# Side-chain swaps in a helical minibinder for a DUF7480 domain

A glutamate on one of the target's strands places a negative charge among a cluster of isoleucines. The target is a DUF7480 domain-containing protein from Enterobacterales, possibly represented here by a single domain, and the binder is a two-helix minibinder of 65 residues. All structures are computed, and every effect on binding is a prediction drawn from them, not a measurement.

Target sequence: MNRIILVGTLALLLAGCMHMNDPRPKNYAANITVVDNHVCVRVQPEGDERLAGVIIEEIGNANAILGKHFTDNEMPAVTAATCIPDDNYKFEDGKSYGVSVTLLSPDKRNKGLEPAARLFGVGFSVRNENGIIQVVPAR

Starting binder sequence: WRQRRRQQVRQQAEQRVQQAYRQYARQAQRQGMTFTERKQARLDFEWRVFQYYEQVEQQLRRWWW

Predicted starting complex, target first:
């Protein structure tokens, strides 16, 4: 496992007080489909979970990363039936992507219950044949 | 003016996080990470970003009651 990535990004995040028990977050699988000719990532929220963050990255193109975070007053509601908002990210033919989603339960966070947040991930390739979008989940 | 200052602090945090996203992506690409390694690294990085924003909001609450 490459700790260099973790060390390089920690320089930004070391400004605060840290309760790093260094637990790896438990990972959940996000679902990837095509809905109305758009890439659609779905997750399975529990309880009062709302969307706290989204990362979309294009494999092999570091300049095409999108990251969004929502503060407590701005977290969108999510359901298993709706697509995670992607801010009109352009998914291109022949490219591969990874998407990560963070859900947060404000109730659990305020009560100090764990886990208050859950992380979901999915990787896939995109084909766009004559305007028809298809996704191929990654192995 | 307090709301303006809070917005400025949040905007600065967002700029730092956007730079971190790019650094993460460049480092992952430079190291030739496999797809599986990228999935785990991306999740770990998103967790750190989430914790960073939590710390920013806690500092704003402490400074302003």
């Amino acid at each position: 496992m490459n700790r260099i990535i973790l060390v390089g990004t920690l320089a930004l995040l070391l400004a605060g007080c840290m309760h790093m028990n260094d637990p790896r977050p438990k990972n959940y699988a996000a679902n990837i489909t095509v809905v109305d000719n758009h890439v659609c990532v779905r997750v399975q929220p529990e309880g009062d979970e709302r969307l706290a963050g989204v990362i979309i990255e294009e494999i092999g193109n570091a300049n095409a990363i999108l990251g969004k975070h929502f503060t407590d007053n701005e977290m969108p509601a999510v359901t298993a039936a709706t697509c995670i908002p992607d801010d009109n990210y352009k998914f291109e033919d022949g490219k591969s992507y990874g998407v990560s989603v963070t859900l947060l339960s404000p109730d659990k966070r305020n009560k100090g219950l764990e886990p208050a947040a859950r992380l979901f991930g999915v990787g896939f390739s995109v084909r766009n044949e004559n305007g028809i979008i298809q996704v191929v989940p990654a192995r | 003016w307090r709301q303006r200052r809070r917005q400025q602090v949040r905007q600065q945090a967002e700029q730092r996080v956007q730079q971190a996203y790019r650094q993460y992506a460049r480092q992952a690409q430079r190291q030739g990470m496999t797809f599986t390694e990228r999935k785990q690294a991306r999740l770990d990085f998103e967790w750190r970003v989430f914790q960073y924003y939590e710390q920013v909001e806690q500092q704003l609450r402490r400074w302003w009651w």

The glutamate is the target's Glu57, which meets the binder's Tyr24, Arg38 and Arg42 in the starting model. Binder helix 1 runs past the target loop spanning Gly60 to Ile65, while helix 2 crosses the strands bearing Ile55, Thr102 and Leu119. Each mutant is made from, and compared with, the baseline, meaning the best design up to that point. Swaps always refer to binder residues.

## Helix 2 and the strand face

The sequence containing Arg48Phe is predicted to bind about as tightly as the starting design. Arg48 has no stable contact with the target, whereas the phenylalanine lies against the target's Val7, Leu10 and Met20. Further contacts appear near the target's N-terminus, including a salt bridge from binder Asp44 to Arg3. An aromatic ring suits such nonpolar partners, yet the added contact brings no evident benefit, and the swap is not kept.

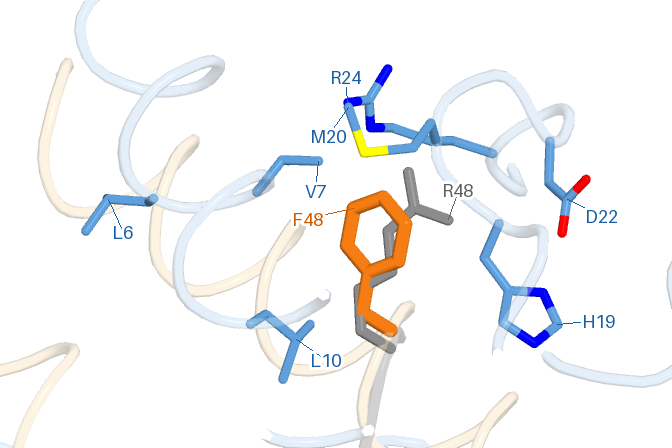
Arg48Phe near target Val7, Leu10 and Met20, with the old side chain in gray, the new one in orange and target residues in blue. Here and below, any dashes link polar atoms that lie close in one sampled model; some don't hold up in repeat predictions, and the text doesn't count them.

The predicted consequence of Glu46Gln is stronger binding. The glutamate rests on the target's Gly53, Ile55 and Thr102 and hydrogen-bonds to Thr102. Glutamine preserves that bond and the Ile55 contact while reaching Ser100 and Val101, and binder Arg38 settles against target Glu57. A plausible reading is that a neutral amide of the same length is easier to bury on this uncharged surface than a carboxylate. This mutant becomes the baseline.

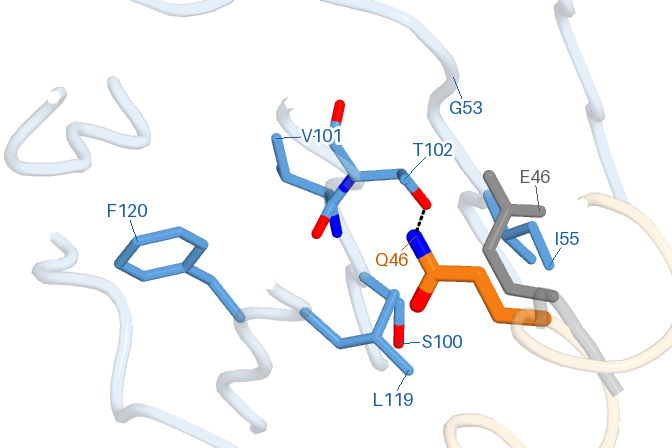
Glu46Gln with target Ile55, Ser100, Val101 and Thr102.

## Helix 1 and its surroundings

If the binder takes on Glu14Tyr + Gln31Met, its engagement with the target will likely be preserved. Glu14 only grazes the target's Gly67, and the tyrosine finds no lasting partner. Methionine turns the faint contacts of Gln31 with target Asn2 and Leu6 into firmer ones with Asn2 and Ile5. Both positions appear peripheral, and the baseline is unchanged.

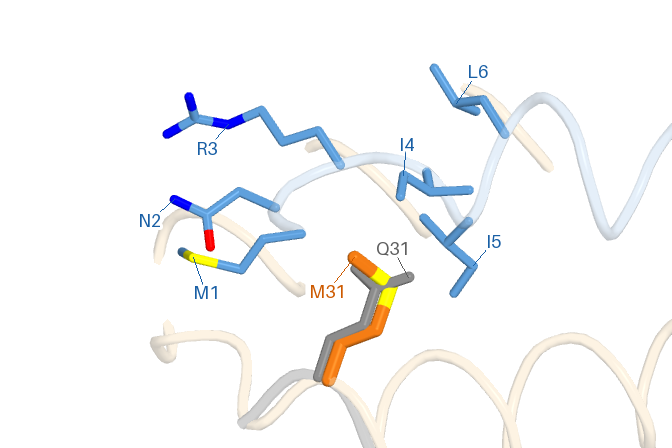
Gln31Met beside the target's N-terminal residues, including Asn2 and Ile5.

The Tyr24Leu mutant is predicted to bind less strongly than the baseline. Tyr24 lies against the target's Leu10, Glu57 and Ile65 and hydrogen-bonds to Glu57. Leucine, shorter and lacking a hydroxyl, maintains none of these contacts. The binder shifts, and its Tyr21, Arg26 and Gln29 lose interactions with target Gly67, Ala62 and Gly60, respectively. Tyrosine thus seems to anchor helix 1 by serving both the acid and its nonpolar neighbors, so it stays.

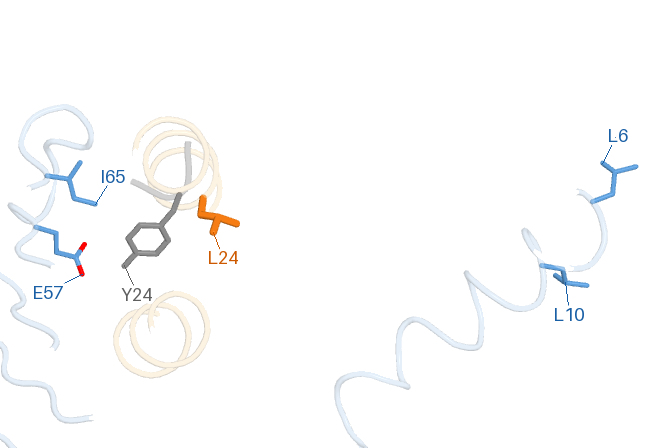
Tyr24Leu with target Leu10, Glu57 and Ile65.

With Arg26Pro + Glu37Arg, predicted binding goes down. Proline still touches the target's Ala62, as Arg26 does, and neither residue at position 37 engages the target consistently. The binder nevertheless moves, bringing its Gln29 against Ala62 and taking its Tyr21 off target Ile65. Proline lacks the backbone NH that a helix needs and may distort helix 1, although the charge reversal could also contribute. Both swaps are dropped.

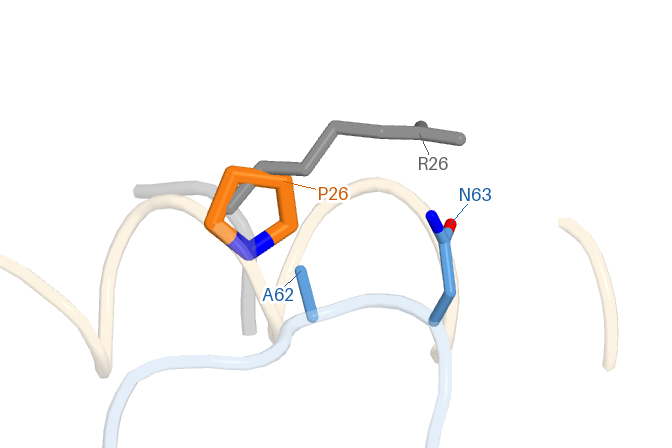
Arg26Pro next to target Ala62 and Asn63.

## The Thr102 patch and the rim

If Gln46Asp is introduced, the model's verdict is impaired binding. Gln46 fits against the target's Ile55, Ser100 and Val101 and hydrogen-bonds to Thr102, whereas aspartate only brushes Ile55, Ser100 and Thr102. Binder Trp47 picks up target Ala117, but binder Arg38 loses its close fit against Glu57. Aspartate restores the negative charge and is also one carbon shorter, which suggests that this position needs reach as well as neutrality. Glutamine is retained.

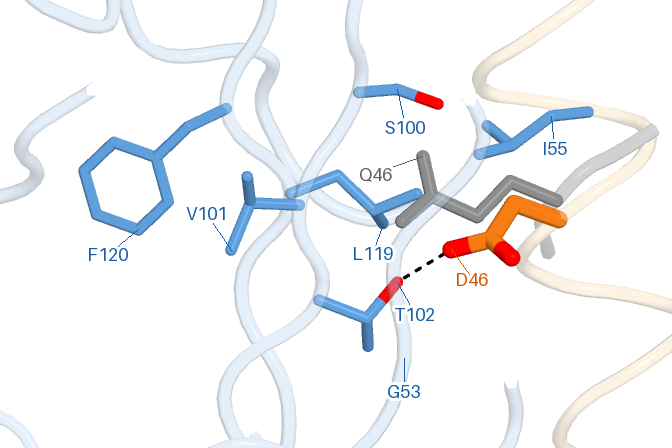
Gln46Asp with target Ile55, Ser100, Val101 and Thr102.

The sequence containing Gln31Arg is predicted to bind with essentially unchanged tightness. The marginal contacts of Gln31 with target Asn2 and Leu6 disappear, and the binder's placement shifts. Glutamine, methionine and arginine all appear tolerated here, as expected of a position on the rim. The swap is not adopted.

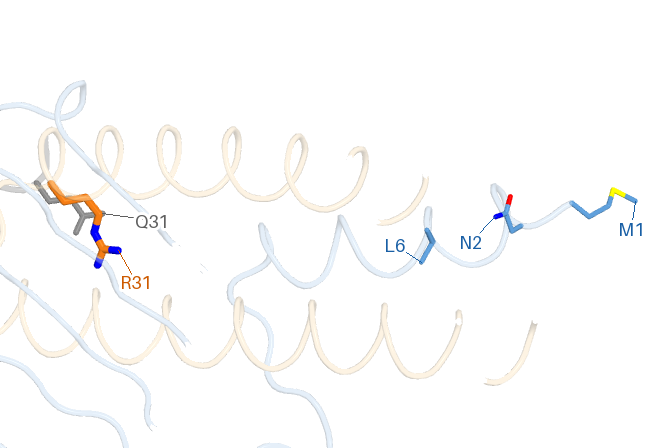
Gln31Arg near target Met1, Asn2 and Leu6.

## The Ile65 side and the helix 2 flank

The computed consequence of Tyr21Arg is strengthened binding. Tyrosine covers the target's Ile55, Ile65 and Gly67, and arginine keeps only Ile65 and Gly67. Binder Arg26 also loses touch with target Ala62. Arginine can lay its aliphatic stem on a nonpolar surface while leaving its charge in water, but the contacts themselves do not explain the gain. Arg21 joins Gln46 in the baseline.

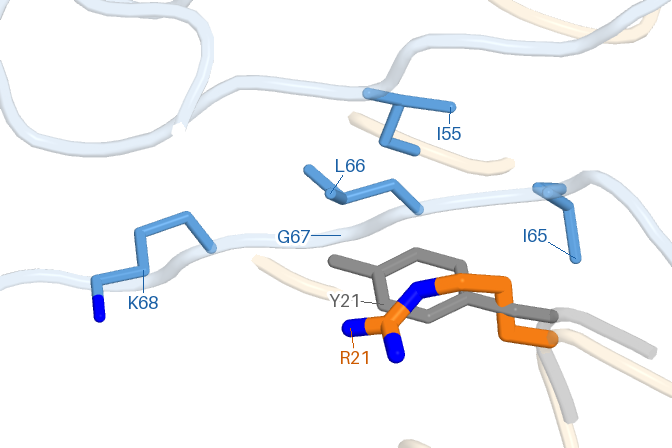
Tyr21Arg with target Ile55, Ile65 and Gly67.

If the binder takes on Tyr24Ala + Lys39Gln + Trp47His, its engagement will likely be severely impaired. The model finds no reliable placement for this mutant, so its contacts cannot be described. In the baseline, Tyr24 holds the target's Glu57 and Ile65, Lys39 touches Gly121, and Trp47 covers Pro25 and Leu119. Removing the tyrosine is already unfavorable in Tyr24Leu, and histidine offers less nonpolar surface than tryptophan, but the loss cannot be apportioned. None of the swaps is kept.

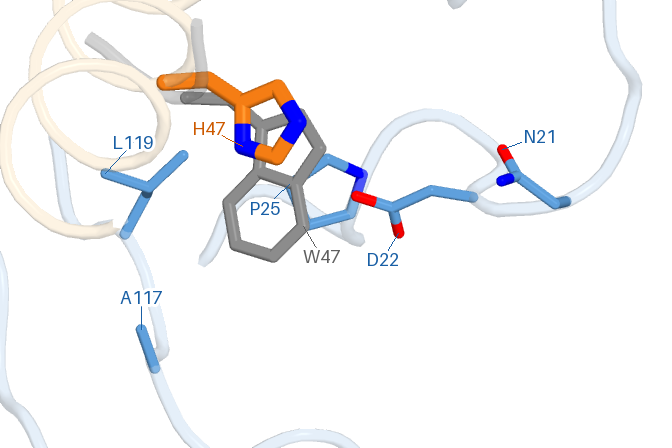
Trp47His with target Pro25, Ala117 and Leu119.

The Trp63Arg mutant is predicted to bind about as strongly as the baseline. Position 63 lies near the binder's C-terminus, where neither side chain makes a persistent contact with the target. That distance probably explains why so large a chemical change has so little effect, and the baseline stands.

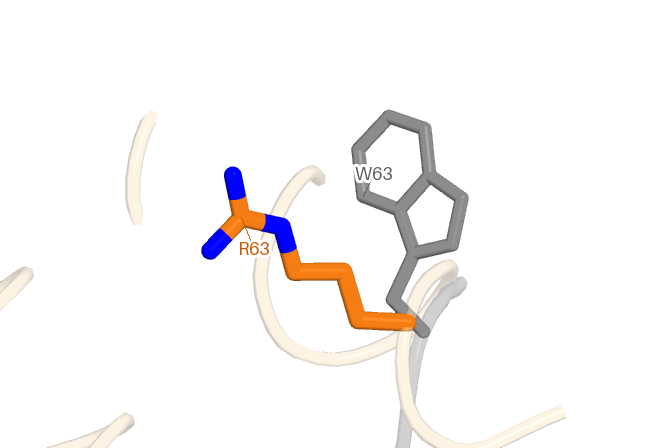
Trp63Arg, with no target residue near enough to be drawn.

With Arg21Lys + Gln51Ser, predicted binding falls. Lysine keeps the contact with target Ile65 but loses Gly67. Position 51 is marginal either way, with glutamine skimming the target's His19 and Asn21 and serine skimming Met18, while binder Phe50 gains target Ala52. Since lysine preserves the charge, arginine's longer reach and flat guanidinium group may matter, though the serine could share responsibility. The pair is discarded.

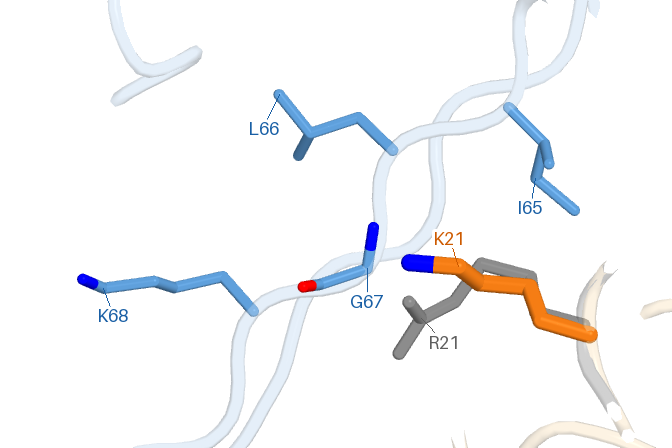
Arg21Lys with target Ile65 and Gly67.

If Asp44Glu + Phe45Val is introduced, the computed verdict is impairment. Position 44 exchanges a faint contact with the target's Arg24 for one with Val7. Phe45 rests on target Ile55, whereas the smaller valine meets Leu10 instead. New contacts elsewhere, from binder Arg21 to the Gly67 backbone and from binder Leu43 to Leu119, do not compensate. Losing the ring over Ile55 is a plausible cause, but it is not tested alone. Neither swap goes forward.

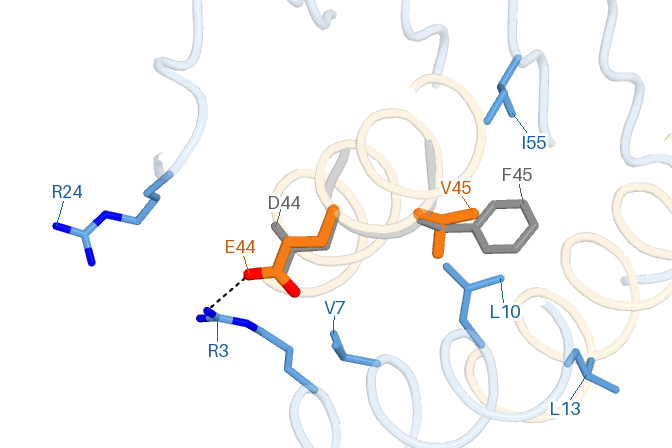
Asp44Glu + Phe45Val with target Val7, Leu10, Arg24 and Ile55.

## Around Glu57 and the Gly60 loop

The sequence containing Ala25Val is predicted to bind far more loosely. Valine touches the same target residues as alanine, Ala62 and Ile65. However, binder Gln29 loses its hydrogen bond to the Ala62 backbone, and binder Arg38 loses contact with target Ile59. The branched side chain probably holds the helix away from the loop where a methyl group allows close approach, and valine is also a poorer helix former. Alanine remains.

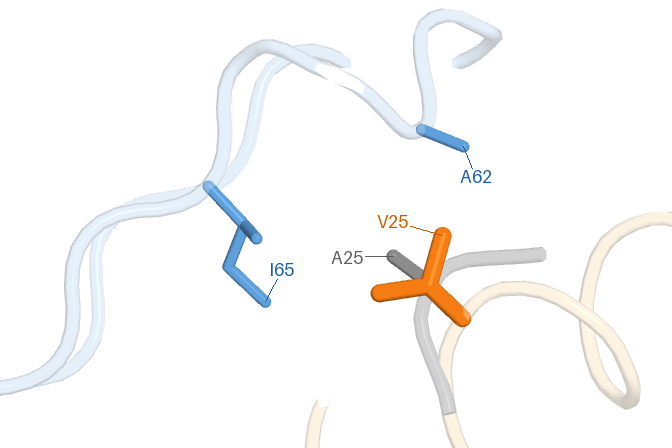
Ala25Val against target Ala62 and Ile65.

The predicted consequence of Phe35Leu + Phe50Ser + Gln55Val is weakened binding. Phe35 spans the target's Ile59, Gly123 and Ala138, of which leucine retains only Ile59. Phe50 covers target Thr102, Leu104 and Ala117, whereas serine scarcely reaches Thr102. The binder shifts, and Val55, replacing a glutamine with no stable partner, meets target Leu10 and Leu13. Binder Leu43 and Arg48 also gain contacts. These additions apparently cannot replace broad aromatic coverage of the strands, and the mutant is set aside.

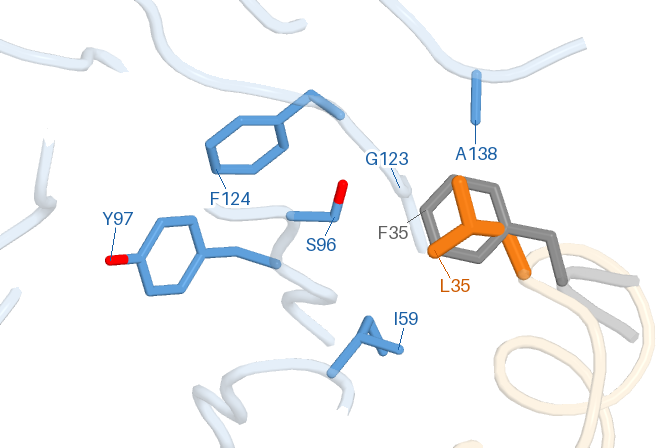
Phe35Leu with target Ile59, Gly123 and Ala138.

If the binder takes on Arg38Phe + Gln40Arg, its engagement will likely be much impaired. Arg38 forms a salt bridge with the target's Glu57 and lies against Ile59, while phenylalanine holds neither. Position 40 loses a slight contact with target Asn27. Binder Tyr24 also loses its hydrogen bond to Glu57, and although some contacts appear elsewhere, binder Lys39 and Arg42 leave Gly121 and Ile55, respectively. Disruption of the network around Glu57 is the likeliest explanation, though neither swap is isolated. Both are rejected.

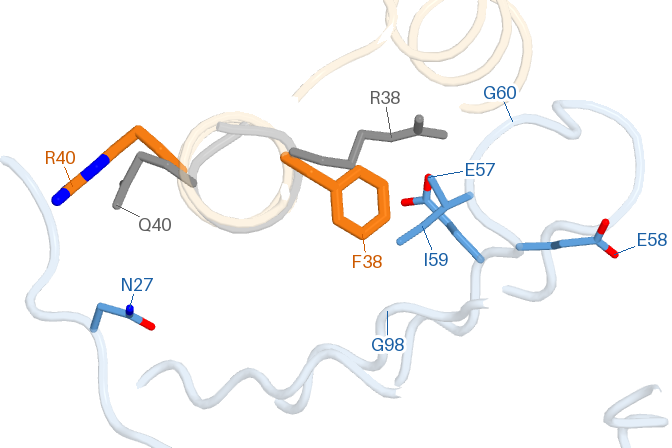
Arg38Phe + Gln40Arg with target Asn27, Glu57 and Ile59.

## Across the strands, from His69 to Gly121

The Arg21Tyr + Gln46Arg + Tyr53Glu mutant is predicted to bind far less strongly than the baseline, and no dependable bound arrangement emerges. The first swap reverses an earlier gain. The second replaces a glutamine that hydrogen-bonds to the target's Thr102 and Ser100 backbone with a bulkier, charged residue. The third removes the ring resting on target His69. Any of these could contribute, and none is carried forward.

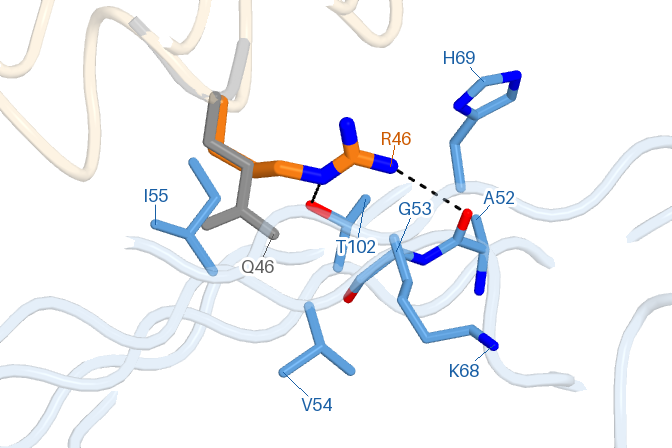
Gln46Arg with target Gly53, Ile55, His69 and Thr102.

With Gln29Asp + Leu43Gln, predicted binding goes up. Gln29 hydrogen-bonds to the target backbone at Gly60 and Ala62, and aspartate adds Asn61. A compact carboxylate is well suited to accepting hydrogen bonds from a loop's backbone NH groups. Gln43 keeps leucine's contact with target Asn27 and adds a hydrogen bond to it. Binder Arg26 regains target Ala62, while binder Ala25 loses Ile65. Either new polar interaction could underlie the gain, and both swaps enter the baseline.

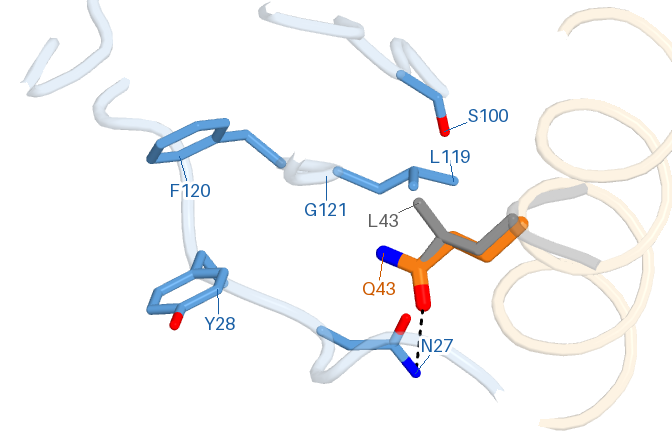
Leu43Gln with target Asn27, Ser100 and Leu119.

If Val17Ala + Gln27Glu + Lys39Glu is introduced, the predicted verdict is improvement. Position 17 has no stable target contact before or after, and position 27 loses a faint one with Leu6. Lys39 grazes the target's Arg139, whereas the glutamate grazes Gly121 and Val122. Binder Gln43 moves its hydrogen bond from target Asn27 to Ser100, and binder Arg42 gives up its Ser100 bond and Ile55 contact. Less repulsion near Arg139 or a more stable helix might help, but the contacts give no clear explanation. All three swaps are kept.

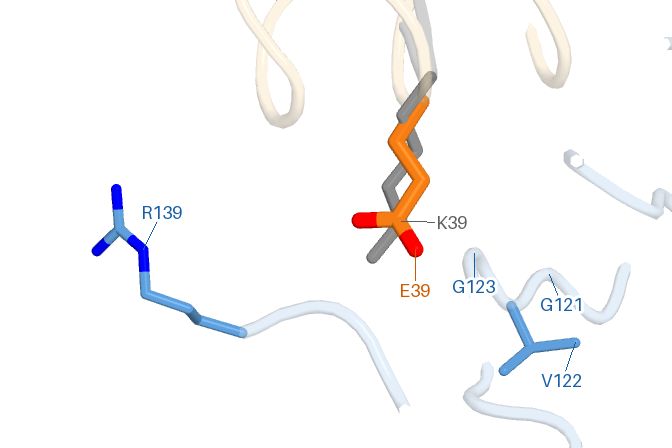
Lys39Glu with target Gly121, Val122 and Arg139.

## The resulting interface

The best design overall carries Val17Ala + Tyr21Arg + Gln27Glu + Gln29Asp + Lys39Glu + Leu43Gln + Glu46Gln. Its predicted binding is far better than that of the starting design, and its interface is modeled with confidence.

Final binder sequence: WRQRRRQQVRQQAEQRAQQARRQYAREADRQGMTFTEREQARQDFQWRVFQYYEQVEQQLRRWWW

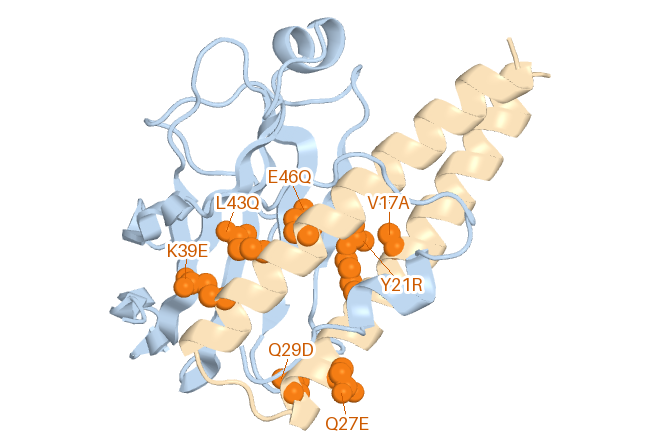
The whole final complex, with the target in pale blue, the binder in pale orange and side chains that differ from the start as orange spheres.

The predictions favor a binder that surrounds the target's Glu57 with a tyrosine at position 24 and arginines at 38 and 42, although position 42 is never varied. On helix 1, they favor arginine at 21 over target Ile65 and Gly67, and a small alanine at 25 against the loop. On helix 2, position 46 does best with a neutral glutamine long enough to reach target Thr102. Aspartate at 29 and glutamine at 43, favored as a pair, supply hydrogen bonds to the loop backbone and the Ser100 region.

Large aromatic side chains at binder positions 35, 45, 47, 50 and 53 cover the surrounding target surface, and every mutant that replaces one is predicted to bind less well, though always alongside other swaps. Positions 14, 31, 48 and 63 appear tolerant, and extra contact with the target's N-terminal segment brings no evident gain. The predictions argue against added bulk at 25, a charge or a short side chain at 46, loss of the Glu57 partners and, more tentatively, proline within helix 1.